The target is a peptidyl-prolyl cis-trans isomerase from Pseudomonadota, an enzyme that speeds rotation about the peptide bond preceding proline. The site of interest spans several beta strands and their neighboring loops.

Target sequence: MKPTPATPPTPSTPSTPSTSAAPERAPTVGRDSYLTLHYSLSDVDKTDYVSTFDLSPATLQMGSGQLAETLEACLIGMAAGERRVFELAAEDAFGPHNPRLIERIARSALPAEVELKVNSLIEFSSPDGAGDFAGFLRELTESSATFDFNHPLAGKPVRFEVHIIAIM

Starting nanobody: QLQLQESGPGLVKPSETLSLTCTVSGGSIIIDPSLWSWIRQPPGKGLEWIGHILFGSLPEYNPSLKNRVTISVDTSKNQFSLKLSSVTAADTAVYYCARIAGPGEPSDSRGQGTLVTVSS

Modelled complex:
């Protein structure tokens, strides 16, 4: 008959305040952060318009105007390593499709030297000094040219997927 | 501030490929949703849009050129390039790269332009 060993030492009572466990060191995206990220923009069926995920990560200076302000707003507060999906209505992405930006212009009002090819971006100078304009020629008849001045993604809800790689 | 600068050979032989590069500083091609564009002006003619690329992966080309043109991006160098194959004397022009914020907006940054002559 062997004696039962004594109980192992019991755990000590709780002691000493510990002040170093807080994970406050994770930086987050702010309005002036310089960051590296992957992103994609896709339609509602998850077909990509653009994706960096098969490419090198992009760099972004927040507040630079490089990325649309509505998309930048999504990034505020994200941490390095965080991956999120934002489902944006058209007005929160590239804006609604505006039918006032579809204009029919008489062919006689266009400079004679401008080549008018349907589905080309046409850049021309305003004769009244308003400056240069660019628009997609969508329809051409004997007497008129119909231009679309909307952004290519206007009127489209987008799925914006982001993976923050580094915040510097 | 955003700056664009064209580079490439100023002389190209007929039937060869014209190749130009636009170096972008002060902005990022892949992040910026603008139309990163190539435009040319043949002697005595108006500006002709060659094409653009959106997000570094969505090219769109002038239909009269589309079977000869490629626009691509090198994200590591923040550059976008034009290749126009099978050139003829009709392709002689001043070539510009440009940032167009969107259709309806004028180009808000444009390179100085580079003359490319197609000649034997």
């Amino acid at each position: 008959m062997k004696p039962t060993p004594a109980t192992p030492p019991t755990p000590s009572t709780p002691s000493t305040p510990s002040t170093s466990a807080a994970p406050e060191r994770a930086p987050t995206v702010g309005r002036d952060s310089y960051l590296t990220l992957h992103y994609s923009l896709s339609d509602v069926d998850k077909t990509d318009y653009v994706s960096t995920f098969d490419l090198s990560p992009a760099t972004l200076q927040m507040g630079s105007g490089q990325l649309a302000e509505t998309l930048e707003a999504c990034l505020i507060g994200m941490a390095a390593g965080e991956r999120r999906v934002f489902e944006l209505a058209a007005e929160d992405a590239f804006g609604p499709h505006n039918p006032r930006l579809i204009e029919r212009i008489a062919r006689s009002a266009l400079p004679a030297e401008v080549e008018l090819k349907v589905n080309s971006l046409i850049e021309f100078s305003s004769p009244d000094g308003a400056g240069d304009f660019a628009g997609f020629l969508r329809e051409l008849t004997e007497s008129s040219a119909t231009f679309d001045f909307n952004h290519p993604l206007a009127g489209k809800p987008v799925r914006f997927e982001v993976h923050i790689i580094a915040i510097m | 501030q955003l700056q664009l600068q064209e580079s490439g050979p100023g002389l190209v032989k007929p039937s060869e490929t014209l190749s130009l590069t636009c170096t972008v500083s002060g902005g990022s091609i892949i992040i910026d949703p603008s139309l990163w564009s190539w435009i040319r002006q043949p002697p005595g003619k108006g500006l002709e849009w060659i094409g653009h690329i959106l997000f570094g992966s969505l090219p769109e080309y002038n239909p009269s050129l589309k079977n000869r043109v490629t626009i691509s991006v090198d994200t590591s160098k923040n550059q976008f390039s034009l290749k126009l194959s099978s050139v003829t004397a009709a392709d002689t022009a001043v070539y510009y790269c440009a940032r167009i914020a969107g259709p309806g907006e004028p180009s808000d940054s444009r390179g100085q332009g580079t003359l490319v002559t197609v000649s034997s």

Residues are numbered sequentially along each chain, not by an antibody scheme. All structures and outcomes here are computed rather than measured, so real binding may differ.

What happens when the binder's CDR2 takes L58W and E60L? The starting design has no reliable placement on the target, so its contacts are unknown. The candidate scores below it and is also unplaced, leaving no structural explanation.

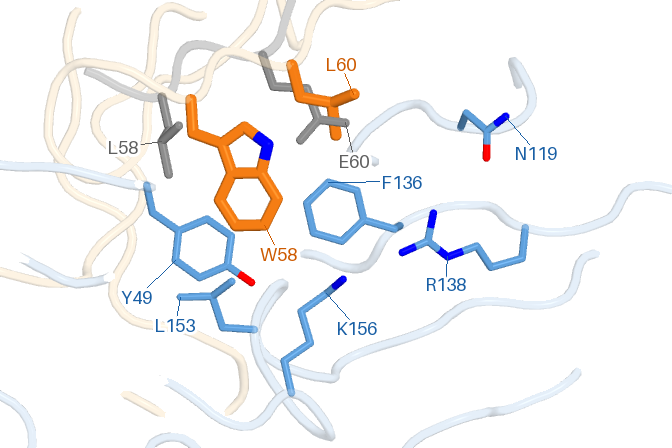
L58W and E60L, with old side chains gray, new ones orange and target residues blue, including Tyr49 and Phe136. These views use one predicted model apiece and draw its polar contacts as dashes; the text goes by what most predictions agree on, which may be fewer bonds.

How do I31N, which makes a CDR1 position polar, and P106L, which removes a CDR3 proline, fare? They come out behind the start in the prediction, with no dependable contacts to say why.

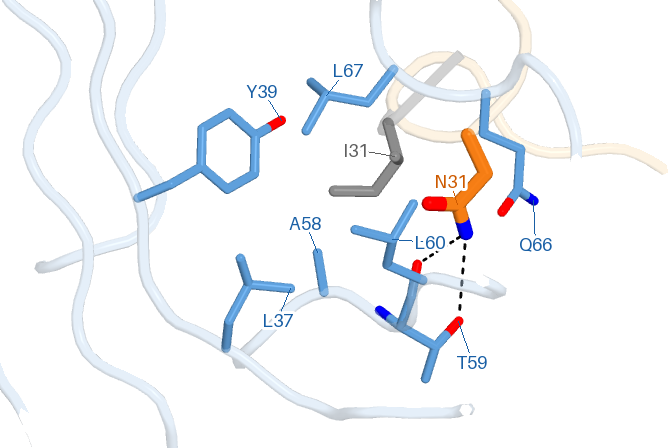
I31N with target Tyr39, Leu60 and Gln66.

What about G27N and L35I, adding an amide and moving a side-chain branch in CDR1? This candidate is inferior to the start by the score, and its placement remains uncertain.

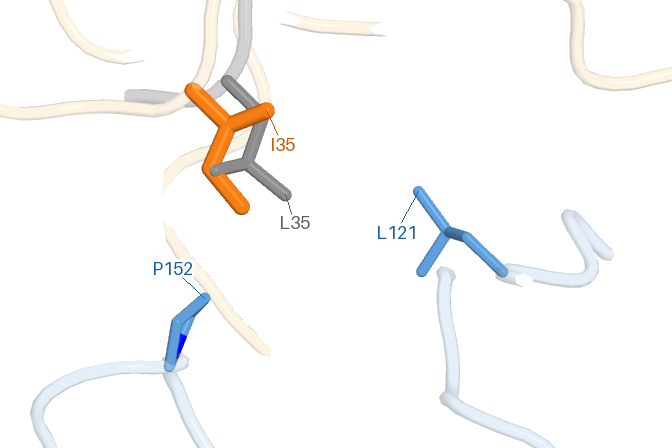
L35I with target Leu121 and Pro152.

What if F55I and S57Y shift an aromatic ring along CDR2? The candidate is predicted to bind more weakly than the start, again without a trustworthy interface.

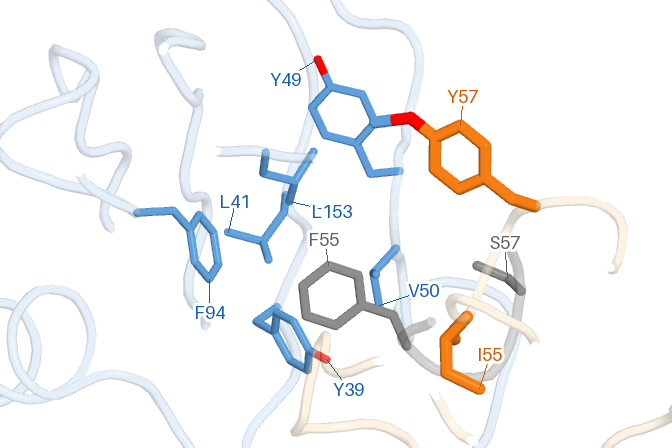
F55I and S57Y with target Leu41, Tyr49 and Val50.

What comes of F55P, which constrains the CDR2 backbone, with E105Y, which removes a CDR3 charge? The pair scores below the start, and the structure is too uncertain to interpret.

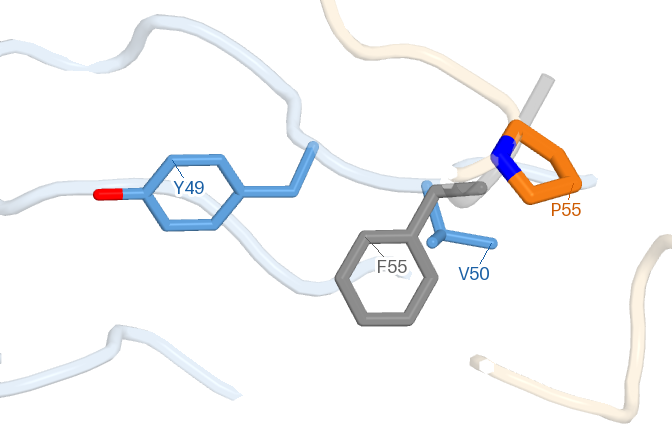
F55P with target Tyr49 and Val50, the old binder laid onto the new pose.

Does replacing both CDR3 prolines, through P103I and P106R, matter? The candidate scores about level with the start and finds no settled position. The starting design remains the current lead.

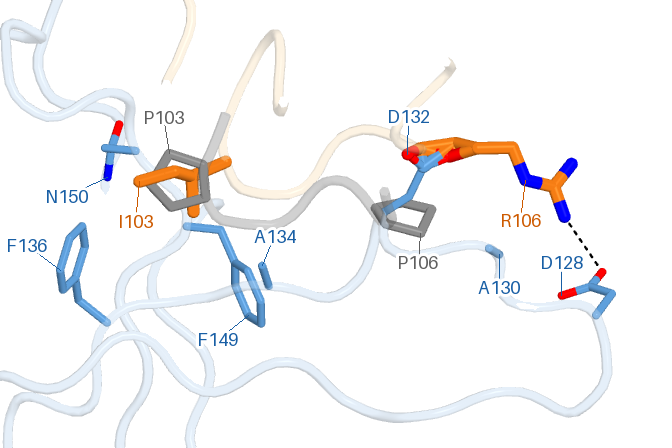
P103I and P106R with target Asp132, Phe136 and Phe149.

What follows from P33F, which puts an aromatic ring in CDR1, and D108S, which removes a CDR3 charge? The candidate comes out ahead in the prediction and becomes the current lead, now with a defined interface. Binder Phe33 rests against target Tyr39, Leu67, Leu71 and Phe94, and its backbone hydrogen-bonds to that of target Gln66. Binder Ser108 hydrogen-bonds to target Glu123. A ring buried among hydrophobic residues plausibly anchors the binder, though the two edits cannot be credited separately.

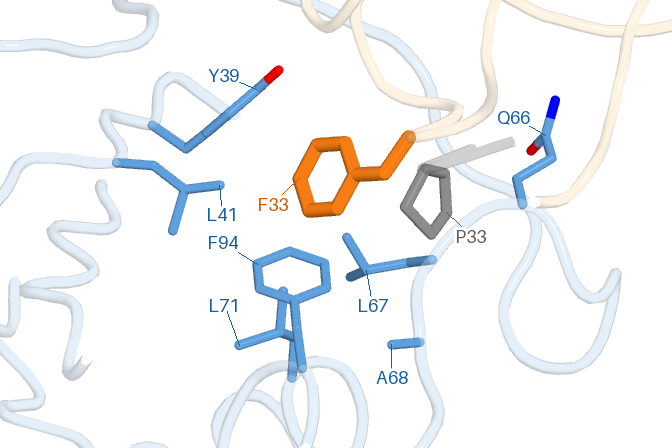
P33F with target Tyr39, Leu67, Leu71 and Phe94.

What do F33M and R99E do, given that binder Phe33 occupies that pocket and Arg99 in CDR3 only grazes target Gly65? The candidate scores far below the current lead and loses its reliable placement. Flexible methionine may be a poor substitute for a flat ring, but the charge reversal could also be responsible.

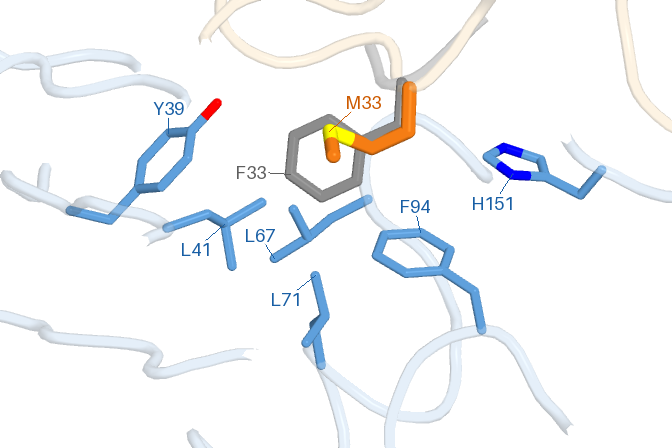
F33M with target Tyr39, Leu67 and Phe94.

Binder Ile31 lies against target Tyr39, Ala58, Leu60 and Gln66, and binder Phe55 against target Leu41, Tyr49, Val50, Phe94 and Leu153. How does I31F with F55G compare? It is about even by the score, so the current lead stays. Binder Phe31 adds target Thr59 and Leu67, while Gly55 makes no lasting contact. Binder Phe33 gains target Val50 and trades its backbone hydrogen bond from target Gln66 to His151. Gains and losses may roughly cancel.

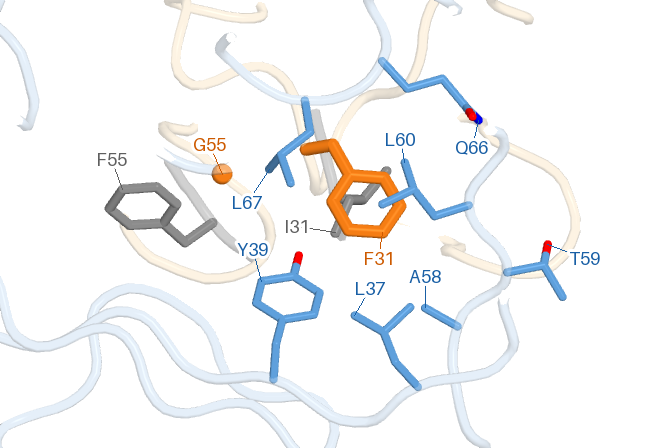
I31F and F55G with target Tyr39, Thr59, Leu60 and Leu67.

What if F55Y adds a hydroxyl to that same CDR2 ring, while G102A changes a CDR3 glycine with no regular target contact? The candidate is predicted to bind far more weakly than the current lead, and its placement becomes uncertain. Burying a hydroxyl among hydrophobic residues may be costly, or alanine may disfavor a loop shape that glycine allows.

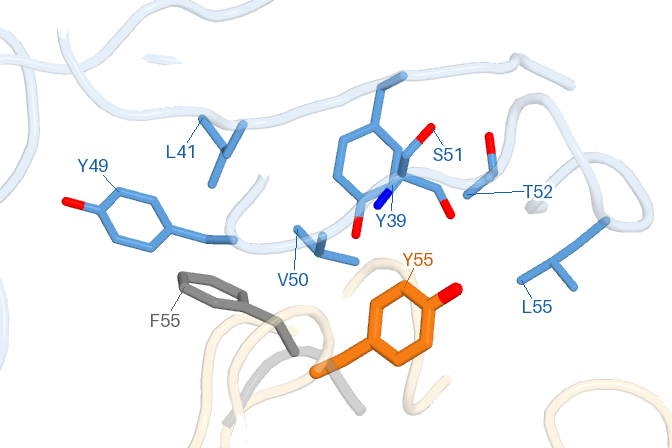
F55Y with target Leu41, Tyr49 and Val50, the variant laid onto the earlier design's pose.

In CDR2, Ser57 hydrogen-bonds to the backbone of target Tyr49, and in CDR3, Ile100 leans on target Leu121 and Glu123. Where do S57I and I100D leave the design? It falls behind the current lead in the prediction, with no clear interface. Isoleucine lacks serine's hydroxyl, and aspartate would bring negative charge near target Glu123, so either could contribute.

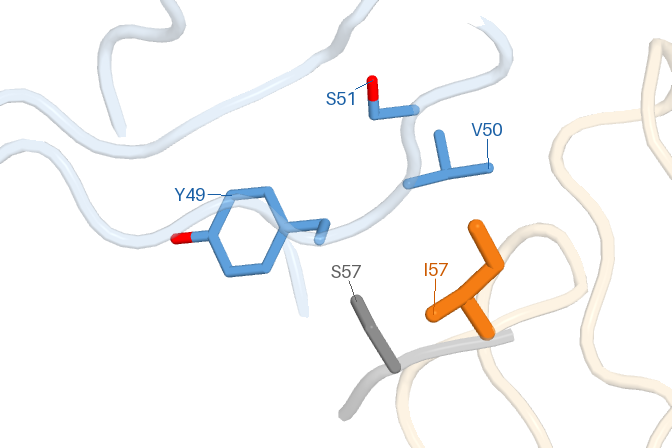
S57I with target Tyr49, Val50 and Ser51.

How about I100P at that same position, with S107R at a CDR3 serine that brushes target Asp132? The candidate is inferior to the current lead by the score and cannot be placed reliably. Proline may distort the loop, but there are no contacts to confirm this.

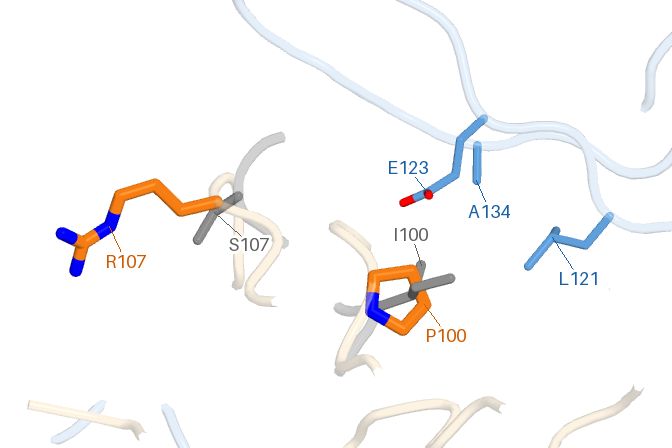
I100P and S107R with target Leu121, Glu123 and Ala134, the variant laid onto the earlier design's pose.

What results from F55L and G56T in CDR2, where Phe55 meets the target's hydrophobic patch and Gly56 has no consistent partner? The candidate is predicted to bind far more tightly, and both edits enter the current lead. Binder Leu55 keeps target Leu41, Tyr49 and Val50 but gives up Phe94 and Leu153, while binder Thr56 just reaches target Tyr49 and Val50. These contacts do not explain so large a gain. A smaller residue followed by a less flexible one may help the loop settle.

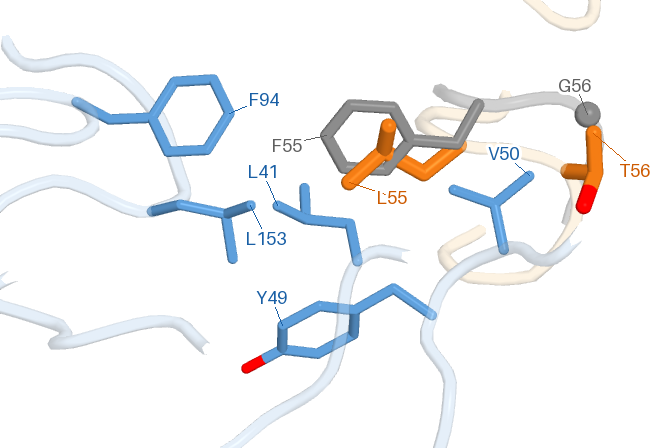
F55L and G56T with target Leu41, Tyr49, Val50 and Phe94.

What if T56K replaces that lightly engaged threonine, and E105Q neutralizes a CDR3 glutamate that skims target Asp132 and Phe133? The candidate scores below the current lead. Binder Lys56 presses on target Val50, and binder Gln105 grazes target Gly65 and Gln66. Elsewhere, binder Leu55 loses target Leu41, and binder Pro103 loses target Phe149 and His151. CDR3 appears to shift, perhaps costing more than its new contacts with target Gly65 and Leu121 return.

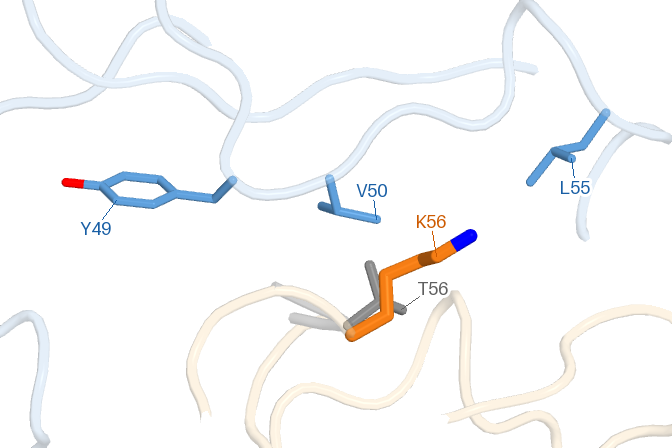
T56K with target Tyr49, Val50 and Leu55.

In the current lead, Ile100 only brushes target Leu121 and Ala134, while Pro103 sits against target Phe149, Asn150, His151 and Pro152. What do I100L and P103R bring? The candidate comes out behind in the prediction. Binder Leu100 settles on target Leu121, but binder Arg103 keeps only a faint contact with target Phe149. Backbone hydrogen bonds to target Gln66 and Ala134 also disappear. A long, charged side chain probably fits poorly at binder position 103, although that edit is not tested alone.

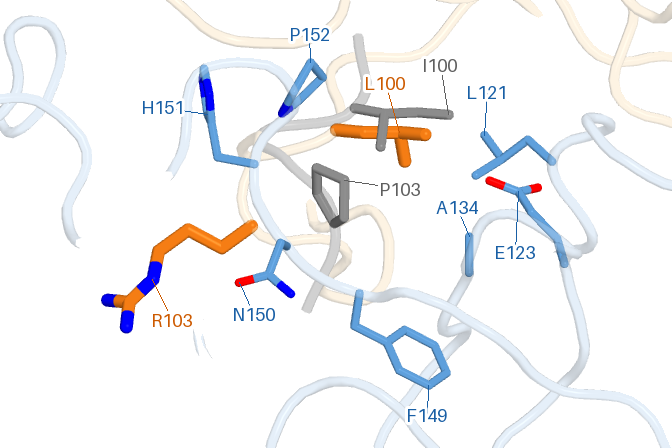
P103R and I100L with target Leu121, Phe149 and Pro152.

How do L55G and P103V fare, removing the leucine that meets target Leu41, Tyr49 and Val50 and replacing that same CDR3 proline? The candidate is superior by the score and becomes the current lead. Binder Gly55 has only light contact with target Tyr49 and Val50, and binder Val103 holds target Phe149 and Asn150. Binder Phe33 leaves target Tyr39, Leu67 and Leu71 and gains Tyr49, Val50 and Leu153. Removing the leucine may make room for the ring, though valine could share the credit.

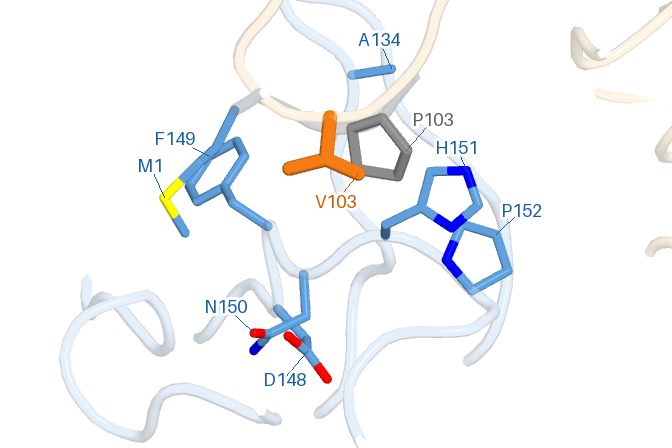
P103V with target Phe149, Asn150 and His151.

Binder Asp32 lies against target Gln66, and binder Phe33 now sits among target Leu41, Tyr49, Val50, Phe94 and Leu153. What is the effect of D32S with F33M? The candidate scores far below the current lead. Binder Ser32 scarcely reaches target Gln66, and binder Met33 retains only target Leu41 and Val50. Lost aromatic packing is a likely cause, consistent with the earlier F33M candidate, but both include a second edit.

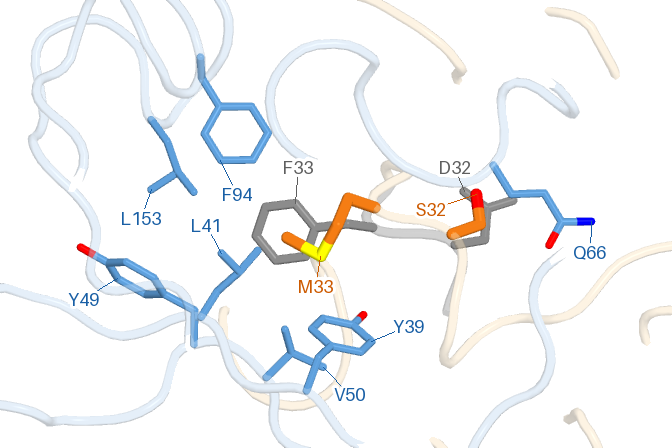
F33M and D32S with target Leu41, Tyr49, Gln66 and Phe94.

The best design overall carries P33F, F55G, G56T, P103V and D108S relative to the start. It is predicted to bind far more tightly than the start, with a confidently modelled interface.

Final sequence: QLQLQESGPGLVKPSETLSLTCTVSGGSIIIDFSLWSWIRQPPGKGLEWIGHILGTSLPEYNPSLKNRVTISVDTSKNQFSLKLSSVTAADTAVYYCARIAGVGEPSSSRGQGTLVTVSS

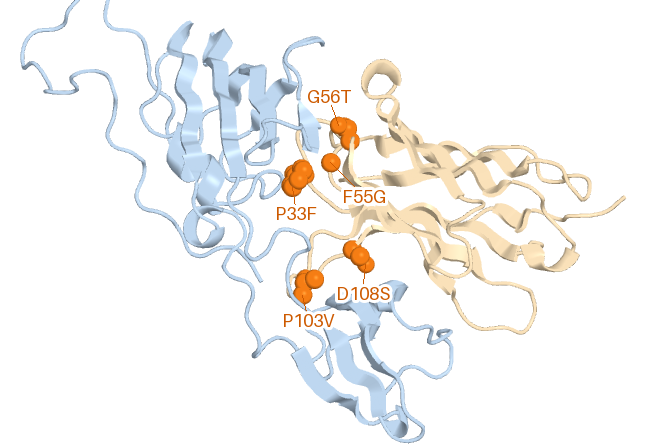
The final complex, with the target pale blue, the binder pale orange and side chains that differ from the start as orange spheres.

The predictions favor a hydrophobic center built on CDR1. An aromatic ring at binder position 33 fills the patch formed by target Leu41, Tyr49, Val50, Phe94 and Leu153, while a hydrophobic residue at binder position 31 covers target Tyr39, Ala58 and Leu60. With that ring present, the favored CDR2 has glycine at 55, followed by Thr56 and Ser57, whose backbones hydrogen-bond to that of target Tyr49.

In CDR3, the predictions favor a compact, nonpolar residue at 103 against target Phe149 and Asn150, alongside a backbone hydrogen bond from binder Ser107 to target Asp132. The unedited framework also takes part, with binder Trp49 against target Leu121 and Phe136, and the backbone of binder Leu47 bonded to target Glu113 and Glu115.

On the binder, the predictions disfavor methionine at 33, tyrosine at 55, long positive side chains at 56 or 103, and aspartate or proline at 100. Each of these cautions is an inference from paired edits.